# Mutational analysis of an antibody Fv against a DUF4242 protein

The target was a bacterial DUF4242 domain-containing protein.

Target sequence (residues cited without a prefix): MHRYMVVRTFPAGALAGLDAAGKKAVNKCNSTHNVKWVYSYANADKTKTFCIYEGPNEQAIRDAAASNKIPVDDIIEIPVVLKPK

Starting Fv (heavy chain H: and light chain L:, each numbered sequentially): VH: DVQLQESGPSLVKPSQTLSLTCSVTGDSKTSRLWSWIRKFPGNRLEYMGYVIYSGNAYYNPSLKSRISITRDTSKNQYYLDLNSVTTEDTATYYCANEMEEYWGQGTLVTVSA VL: DIVLTQSPATLSVTPGNSVSLSCRASQSVSFWLHWYQQKSHESPRLLIKFASYLESGIPSRFSGSGSGTDFTLSINSVETEDFGMYFCQQQLSDIDTFGGGTKLEIK

Backbone model:
């Protein structure tokens, strides 16, 4: 399992409708690809997201996004953790 | 920018296999998913299933025992096989890309003895 | 399956008036709700994605709203080219489903 950051751009207002059912569906879909959504950061209007995933390889992350019907701008492997302390 | 075109027979006899081809041209390299959708007489749309880049396919449960969706990435072609057709399978068949931004023109398939 | 119920089935309107079309889901589809137009003898055309995002090339008289289970497509000042069928589609479940459609016709 490897860690990836996925950059996404959403239309303005789209993510305002993301609810528990949507998150559950995403997690279920990701699990069929052996992908785990860890957490995401977003800008204030939620048009740009930076999502952290675990998965076997980049293609699995890309396939999970396609199956979830959500955009992908970039997928970057991020195996190194830099801590302030 | 992306063009999709369905091809295949317009008439199929009951109990036979319906086989259609979706040919994709233009800038399709960003698309990750390719779907088959059909429209019955009376304007009802049914999502049949899709195939993703890895070749995995996902099917409408109502069709799962009869449907196969496959692809040939070297030809940029996507295929629908629907087995054991009946007159209830008479419909206009469409292929579409991810998020259905682009649809083919549709092909009418009539199932008749 | 998530069932999408569109209402009304037929909506008669005089050009220049505004209309609203309803799509109600049997369970939440979050924001994975899209709207299509289909005119006679044409392929469906995507109008609105993710409930409210107007697709490129679609006139600004079209707008969408809603999330979860209740969604609305609005057409401000209907034009003669707007007559035809309108479908909603959900993409939350493993397999997408479509609503039964609303026919927009001239009064």
């Amino acid at each position: 399992m490897h860690r990836y950051m996925v950059v996404r751009t959403f239309p303005a207002g789209a993510l305002a409708g993301l609810d528990a059912a949507g998150k559950k569906a995403v997690n279920k879909c990701n699990s069929t690809h052996n992908v785990k959504w860890v957490y995401s950061y977003a800008n204030a209007d939620k048009t740009k997201t930076f999502c952290i995933y675990e998965g076997p390889n980049e293609q699995a992350i890309r396939d999970a996004a396609a199956s979830n019907k959500i955009p992908v701008d970039d997928i970057i492997e991020i195996p190194v953790v830099l801590k302030p302390k | 920018d992306v063009q999709l075109q369905e091809s295949g027979p317009s008439l199929v006899k009951p109990s036979q296999t319906l086989s259609l081809t979706c040919s994709v041209t233009g800038d399709s390299k960003t698309s990750r998913l390719w779907s088959w959708i059909r429209k019955f007489p009376g304007n009802r749309l049914e999502y049949m299933g899709y195939v993703i880049y890895s070749g995995n396919a996902y099917y409408n449960p109502s069709l799962k025992s009869r449907i196969s969706i496959t692809r040939d990435t070297s030809k940029n072609q996507y295929y629908l096989d629907l087995n054991s057709v009946t007159t209830e399978d008479t419909a206009t068949y469409y292929c579409a890309n991810e998020m259905e931004e682009y649809w083919g023109q549709g092909t009418l398939v009539t199932v008749s003895a | 399956d998530i069932v999408l119920t569109q209402s009304p089935a037929t909506l008669s309107v005089t050009p220049g008036n505004s209309v609203s079309l309803s799509c109600r889901a049997s369970q939440s589809v979050s924001f994975w709700l899209h709207w299509y137009q289909q005119k006679s003898h044409e392929s469906p055309r995507l109008l609105i994605k993710f409930a409210s995002y107007l697709e490129s090339g679609i006139p600004s008289r079209f707008s969408g709203s809603g999330s979860g289970t209740d969604f609305t497509l609005s057409i401000n000042s209907v034009e003669t080219e707007d007559f035809g069928m309108y479908f909603c589609q959900q993409q939350l479940s493993d397999i997408d489903t479509f609503g039964g459609g609303t026919k927009l016709e001239i009064k």

All structures and changes in binding were computed predictions, and none was measured.

## Round 1

In the H:Arg32Lys + H:Leu33Phe + L:Tyr53Phe variant, predicted binding was weaker than in the starting design, which remained the baseline. H:Arg32 had rested against Ala66 and hydrogen-bonded to the Ile70 backbone, whereas lysine only lay against Val72. H:Phe33 added Ala66 to the existing Lys69 contact, and L:Phe53 stayed on Pro11. Losing the arginine's hydrogen bond was a plausible cost, although the mutations were not separated.

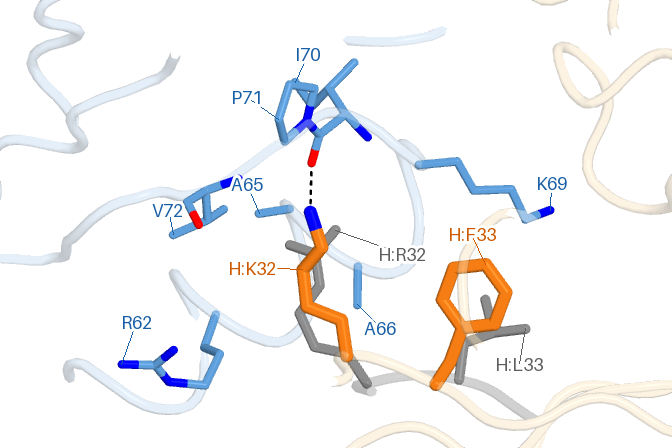
H:Arg32Lys + H:Leu33Phe, with old side chains in gray, new ones in orange and target residues, including Ala66, Lys69, Ile70 and Val72, in blue. Here and below, any dashes link polar atoms that lie close in one sampled model; only those that persist from model to model count as bonds in the text.

## Round 2

The complex with the H:Arg32Glu variant was predicted to be far less tight than the baseline complex. No reliable binding geometry emerged. Glutamate cannot donate arginine's hydrogen bond to the Ile70 backbone and also reverses the charge, either of which could explain the loss.

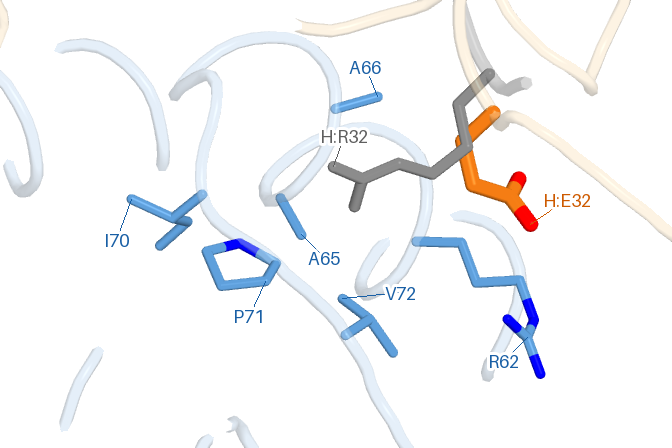
H:Arg32Glu beside target Arg62, Ala66 and Ile70.

## Round 3

It appeared that H:Arg32Glu + H:Tyr53Arg left predicted affinity lower. H:Glu32 lay against Arg62, giving up the contacts with Ala66 and Ile70. H:Tyr53 had touched Gln59, but its replacement found no stable partner. The result again suggested a need for arginine at H:32, though the contacts did not explain why the penalty was milder than with glutamate alone.

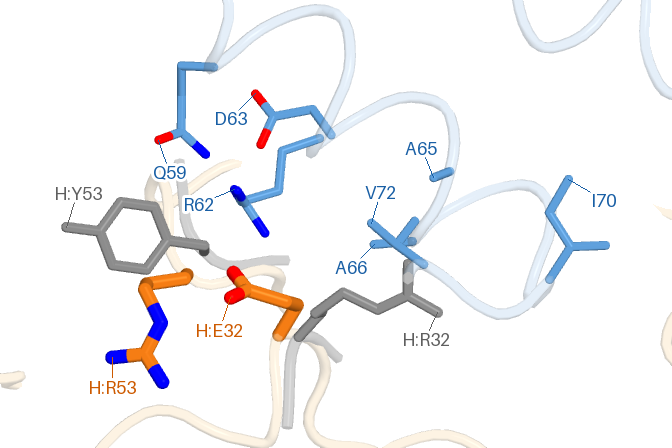
H:Arg32Glu + H:Tyr53Arg with target Gln59, Arg62, Ala66 and Ile70.

## Round 4

With L:Ser30Thr + L:Tyr53Phe, the Fv was expected to bind far less avidly. It could not be placed on the target with confidence. In the baseline, L:Tyr53 lay on Pro11, while L:Ser30 hydrogen-bonded to the Gly17 and Asp19 backbones and the Asp19 side chain. Threonine's extra methyl group may have crowded this network, but the lost tyrosine hydroxyl could also have mattered.

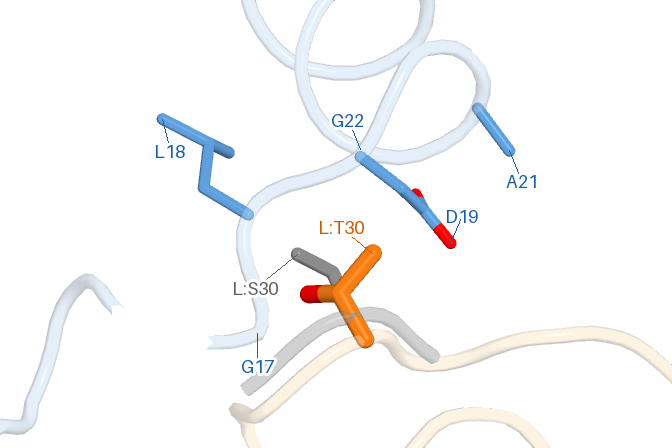
L:Ser30Thr beside target Gly17, Leu18 and Asp19.

## Round 5

With L:Phe31Met in place, modelled engagement of the target was far worse than for the baseline. L:Phe31 had nestled among Phe10, Ala14, Leu15, Gly17 and Leu18, a largely nonpolar patch. A flexible methionine may have anchored this particular Fv less well than the rigid ring, but no dependable structure was available to check.

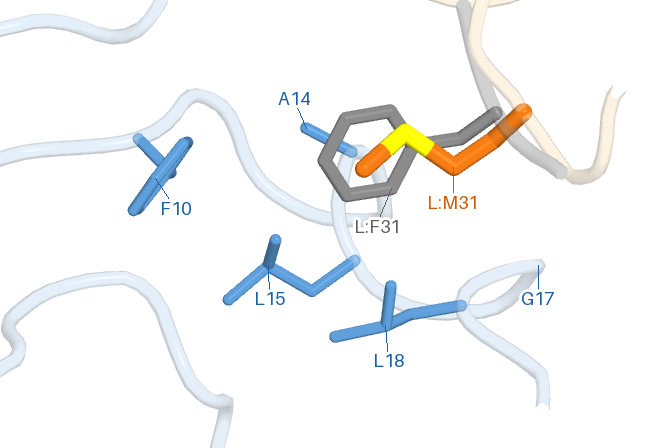
L:Phe31Met with target Phe10, Ala14, Leu15, Gly17 and Leu18.

## Round 6

In the H:Leu33Asn + L:Ser30Asn + L:Phe31Tyr + L:Asp96Ser variant, computed binding was much weaker than in the baseline. The arrangement of the complex was uncertain. The mutations removed the charge that L:Asp96 had paired with Lys69, replaced the leucine beside that lysine with a polar residue, and altered both the serine at Asp19 and the ring in the nonpolar patch. Any of these could have contributed.

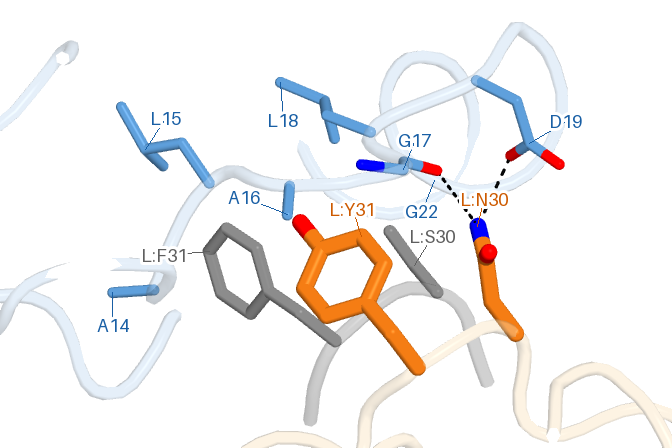
L:Phe31Tyr + L:Ser30Asn near target Ala14, Gly17, Leu18 and Asp19.

## Round 7

The H:Tyr53Arg + L:Tyr53Leu + L:Leu92Phe + L:Asp96Tyr variant was predicted to form a much looser complex than the baseline. The original residues had contacted Gln59, Pro11, Ala25 and Lys69, respectively, and their replacements could not be reliably located. As in round 6, the salt bridge from L:Asp96 to Lys69 was removed, making it a shared but unproven suspect.

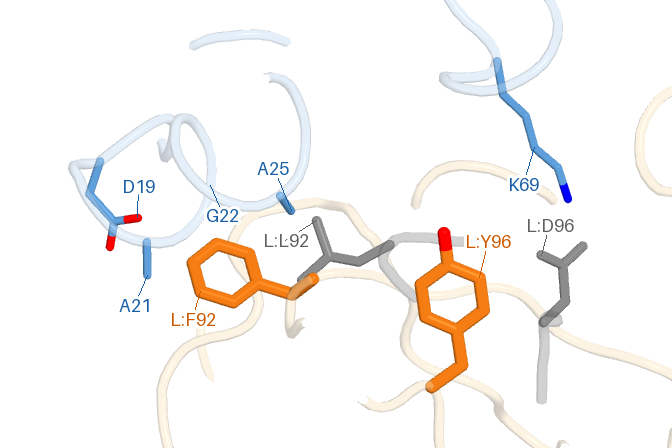
L:Leu92Phe + L:Asp96Tyr with target Gly22, Ala25 and Lys69.

## Round 8

H:Tyr50Leu appeared to leave predicted affinity far lower. The tyrosine had only grazed Ser67 and Lys69, and the variant gave no trustworthy complex. Such slight contacts did not explain so large a loss, although the ring may have helped to support neighbouring binder loops.

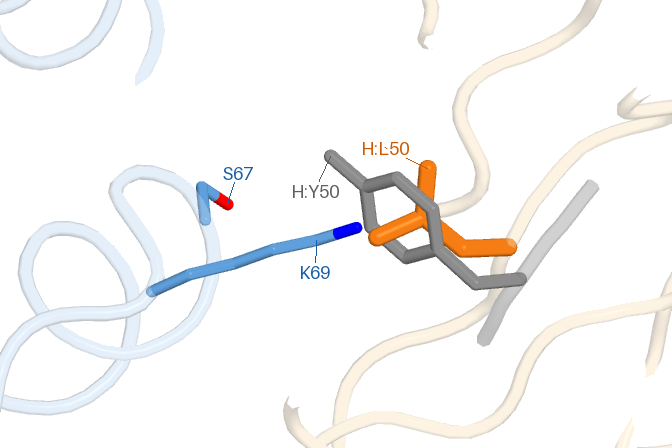
H:Tyr50Leu beside target Ser67 and Lys69.

## Round 9

With H:Ile52Leu + H:Tyr58Phe, the Fv was expected to bind more avidly, and it became the baseline. H:Leu52 kept the contact with Asp63, while H:Phe58 lost the tyrosine's faint contacts with His33 and Ser67. Nearby, H:Tyr53 left Gln59 and H:Tyr50 gained a hydrogen bond to Ser67. The benefit may therefore have been indirect, with the pair allowing an unchanged neighbour to sit better.

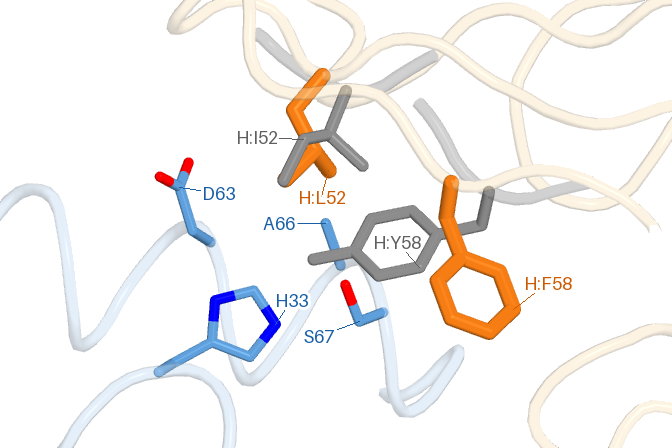
H:Ile52Leu + H:Tyr58Phe with target His33, Asp63 and Ser67.

## Round 10

With H:Tyr50Phe + L:Ser28Thr + L:Phe31Ile + L:Leu92Phe in place, modelled engagement was worse than for the new baseline. The Fv shifted on the target. H:Phe50 lacked the hydroxyl that had bonded to Ser67, and both L:Thr28 and L:Ser30 were left without hydrogen bonds to Asp19. L:Ile31 reached only Gly13 and Ala14, and L:Phe92 lost Ala25. New bonds from L:Ser30 to the Gly13 and Ala16 backbones apparently did not compensate.

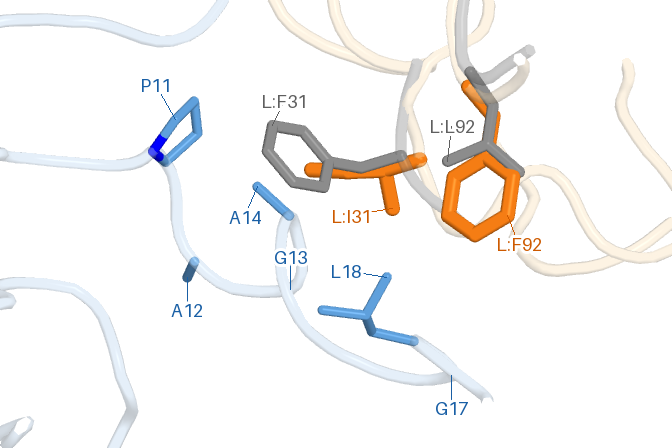
L:Phe31Ile + L:Leu92Phe near target Gly13, Ala14 and Gly17, with the old binder superimposed on the new pose.

## Round 11

In the L:Phe31Met variant, now built on the round 9 design, predicted binding was stronger than in the baseline, and the mutation was kept. Methionine retained the ring's contacts across the nonpolar patch and added a hydrogen bond between its backbone and that of Gly17. H:Arg32 also reached Ala65.

The same mutation had fared very badly in round 5, so its effect depended on the two intervening heavy-chain changes. Perhaps a flexible side chain could adapt to the patch once the heavy chain was better seated.

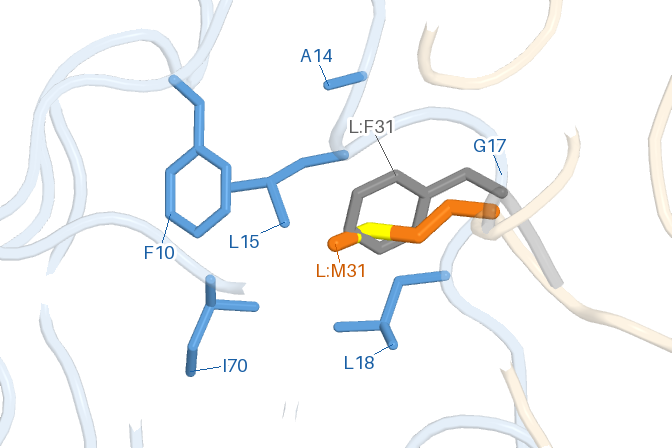
L:Phe31Met among target Phe10, Leu15, Gly17, Leu18 and Ile70.

## Round 12

The complex with the H:Asn56Lys + L:Tyr53Ala + L:Asp94Gly variant was predicted to be tighter, and all three mutations were carried forward. H:Lys56 brushed Asp63, as asparagine had, and also His33. L:Ala53 still touched Pro11. L:Gly94 gave up a salt bridge with Lys28, and L:Met31 lost Ala14, so the contacts did not readily explain the gain. A positive charge near Asp63 or less bulk at Pro11 may have helped.

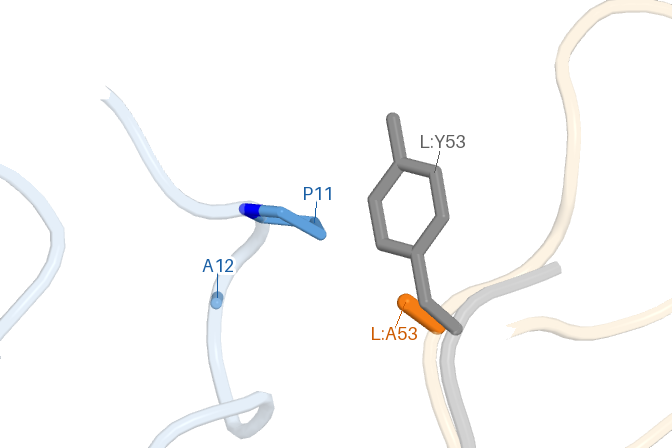
L:Tyr53Ala beside target Pro11 and Ala12.

## Round 13

H:Leu33Phe seemed to leave predicted affinity about where it was, and it was not adopted. Both side chains lay against Ala66 and Lys69, while H:Met99 lost its contact with Lys69 in the variant. The site apparently accepted either hydrophobic residue without rewarding the larger one.

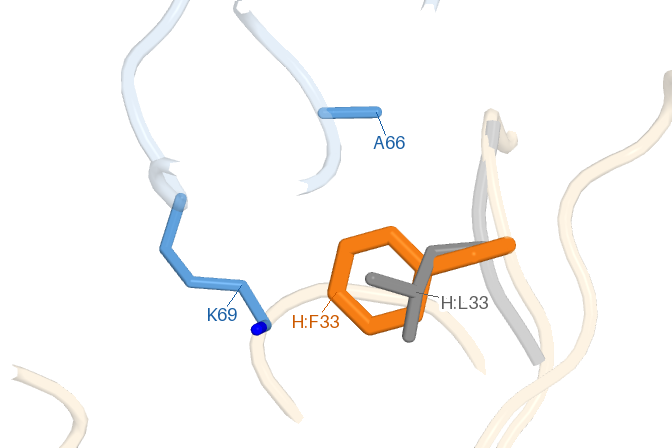
H:Leu33Phe with target Ala66 and Lys69.

## Round 14

With H:Leu52Val + H:Phe58Thr + L:Gln91Asp, the Fv was expected to bind less avidly than the baseline. H:Val52 still met Asp63, but H:Thr58 lost the His33 contact that phenylalanine had by then acquired. L:Asp91 stayed against Lys69 and formed a salt bridge with it. Because L:Asp96 already paired with that lysine, a second carboxylate may have offered too little to offset its desolvation and the lost aromatic contact.

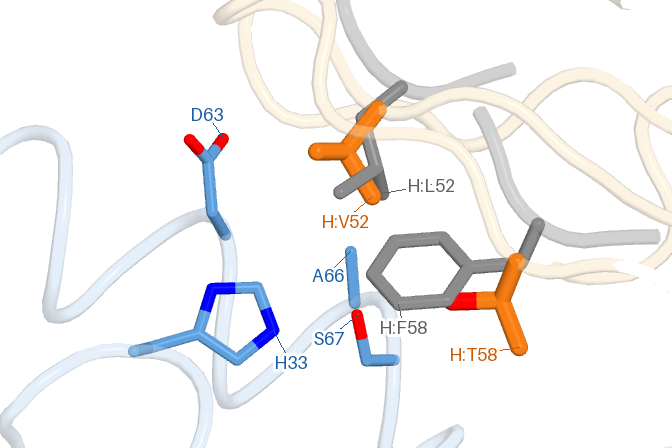
H:Leu52Val + H:Phe58Thr near target His33, Asp63 and Ser67.

## Round 15

With L:Ala53Phe in place, the target was predicted to be engaged less well than by the baseline. Phenylalanine touched Pro11 just as alanine had, but L:Met31 lost Leu18. The ring found no new partner and may have disturbed the fit in the adjacent nonpolar patch.

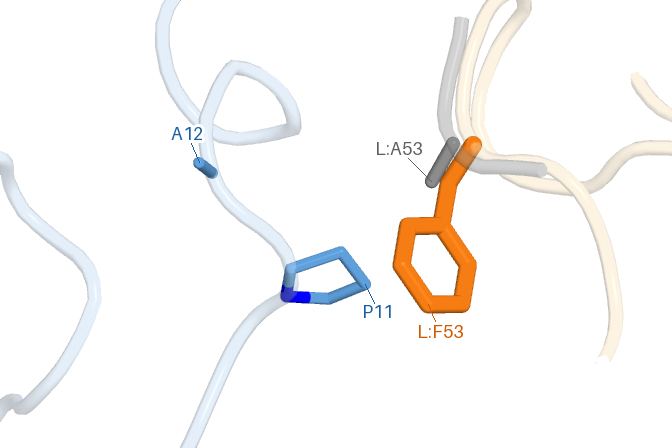
L:Ala53Phe beside target Pro11 and Ala12.

## Round 16

In the H:Leu33Thr + H:Phe58Trp + L:Ser30Asp + L:Phe50Arg variant, computed binding was far weaker than in the baseline. No convincing complex was obtained. Aspartate at L:30 could have repelled Asp19, and arginine at L:50 put a charge where a ring had covered Pro11 and Ala14. The heavy-chain contacts with Ala66, Lys69 and His33 may also have suffered.

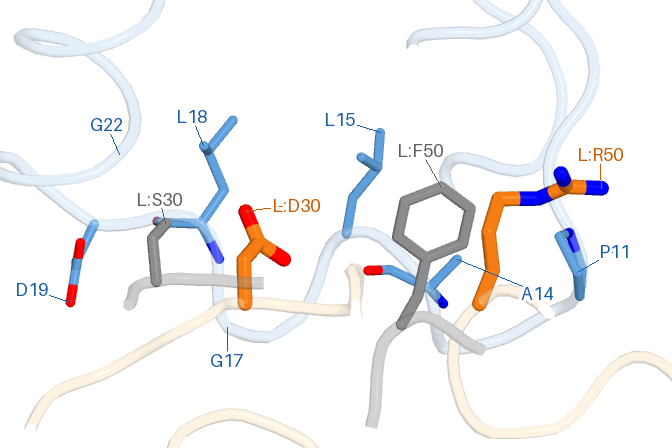
L:Ser30Asp + L:Phe50Arg with target Pro11, Ala14, Gly17 and Asp19.

## Round 17

The H:Tyr53Arg + L:Ala51Ile + L:Leu92Ile + L:Ser93Gly variant was predicted to form a tighter complex, and it became the baseline. L:Ile92 added Gly22 to the Ala25 contact, L:Gly93 lightly touched Cys29 and Ser67 as well as Ala25, and L:Ile51 just reached Gly17. L:Met31 regained Ala14, while H:53 had no stable partner before or after. A closer light-chain fit against the helix bearing Gly22 and Ala25 was a plausible cause, though no single mutation could be credited.

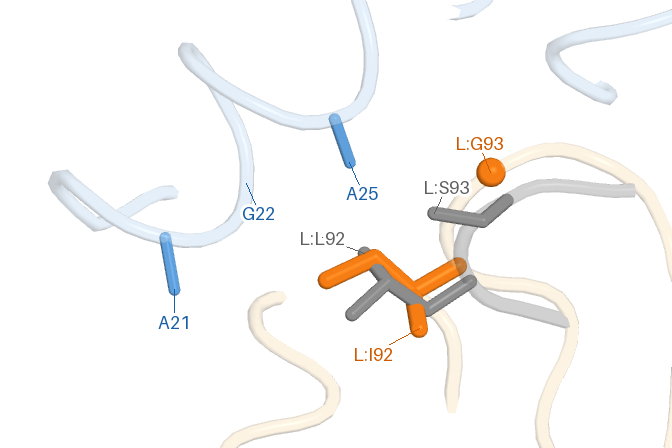
L:Leu92Ile + L:Ser93Gly beside target Ala21, Gly22 and Ala25.

## Round 18

It appeared that H:Leu33Phe + H:Lys56Tyr + H:Phe58Tyr left predicted affinity essentially unchanged, and the baseline was retained. In that baseline, H:Lys56 hydrogen-bonded to His33 and the Thr32 backbone, whereas H:Tyr56 merely rested on His33. H:Tyr58 lost its hold on His33, and H:Phe33 kept Ala66 and Lys69. New contacts of H:Tyr50 with Lys69 and H:Leu52 with Ala66 may have balanced the losses.

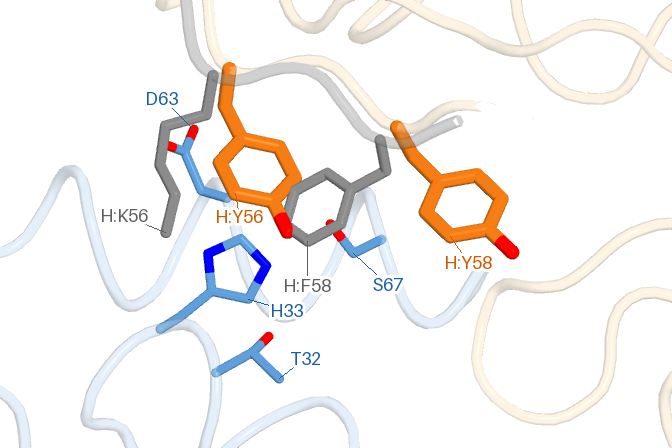
H:Lys56Tyr + H:Phe58Tyr with target Thr32, His33, Asp63 and Ser67.

## Final design and target preferences

The round 17 design was the best overall, with predicted binding far better than that of the starting Fv. It combined the mutations of rounds 9, 11, 12 and 17.

Final sequence: VH: DVQLQESGPSLVKPSQTLSLTCSVTGDSKTSRLWSWIRKFPGNRLEYMGYVLRSGKAFYNPSLKSRISITRDTSKNQYYLDLNSVTTEDTATYYCANEMEEYWGQGTLVTVSA VL: DIVLTQSPATLSVTPGNSVSLSCRASQSVSMWLHWYQQKSHESPRLLIKFISALESGIPSRFSGSGSGTDFTLSINSVETEDFGMYFCQQQIGGIDTFGGGTKLEIK

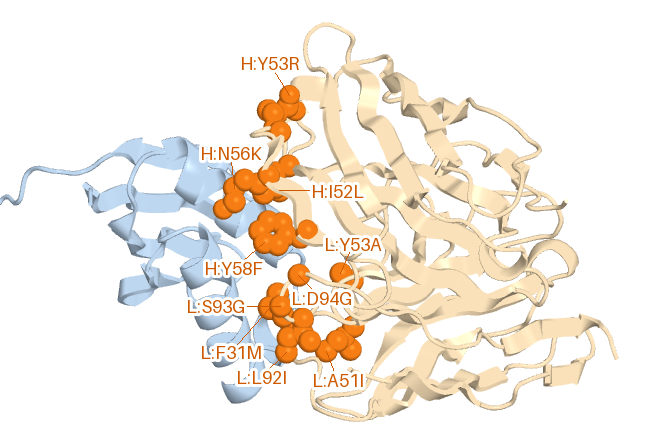
The whole final complex, with the target in pale blue, the binder in pale orange and side chains that differ from the start as orange spheres.

Along the target segment from Phe10 to Ala25, the predictions favored hydrophobic side chains bordered by small hydrogen-bond donors. L:Met31 filled the nonpolar patch, although phenylalanine was much preferred with the original heavy chain. L:Phe50 and a small L:Ala53 covered Pro11, L:Ile92 met Gly22 and Ala25, and L:Ser28 and L:Ser30 bonded to Asp19. L:Trp32, which was never varied, lay against Leu18, Gly22, Val26 and Ile70 and bonded to the Asn68 and Lys69 backbones.

From Gln59 to Ile70, they favored arginine at H:32 for the Ile70 backbone, tyrosine at H:50 for Ser67, and leucine or phenylalanine at H:33 against Ala66 and Lys69. L:Asp96 supplied the countercharge for Lys69, and H:Leu52 and H:Ser54 met Asp63. H:Lys56 and H:Phe58 extended the interface to His33, but tyrosines served about as well in one combination.

The clearest things to avoid, each tested alone, were glutamate at H:32, leucine at H:50 and phenylalanine in place of L:Ala53. On the weaker evidence of combined mutations, the predictions also favored keeping L:Ser30 and L:Asp96, leaving L:50 uncharged, and placing no second acid beside Lys69.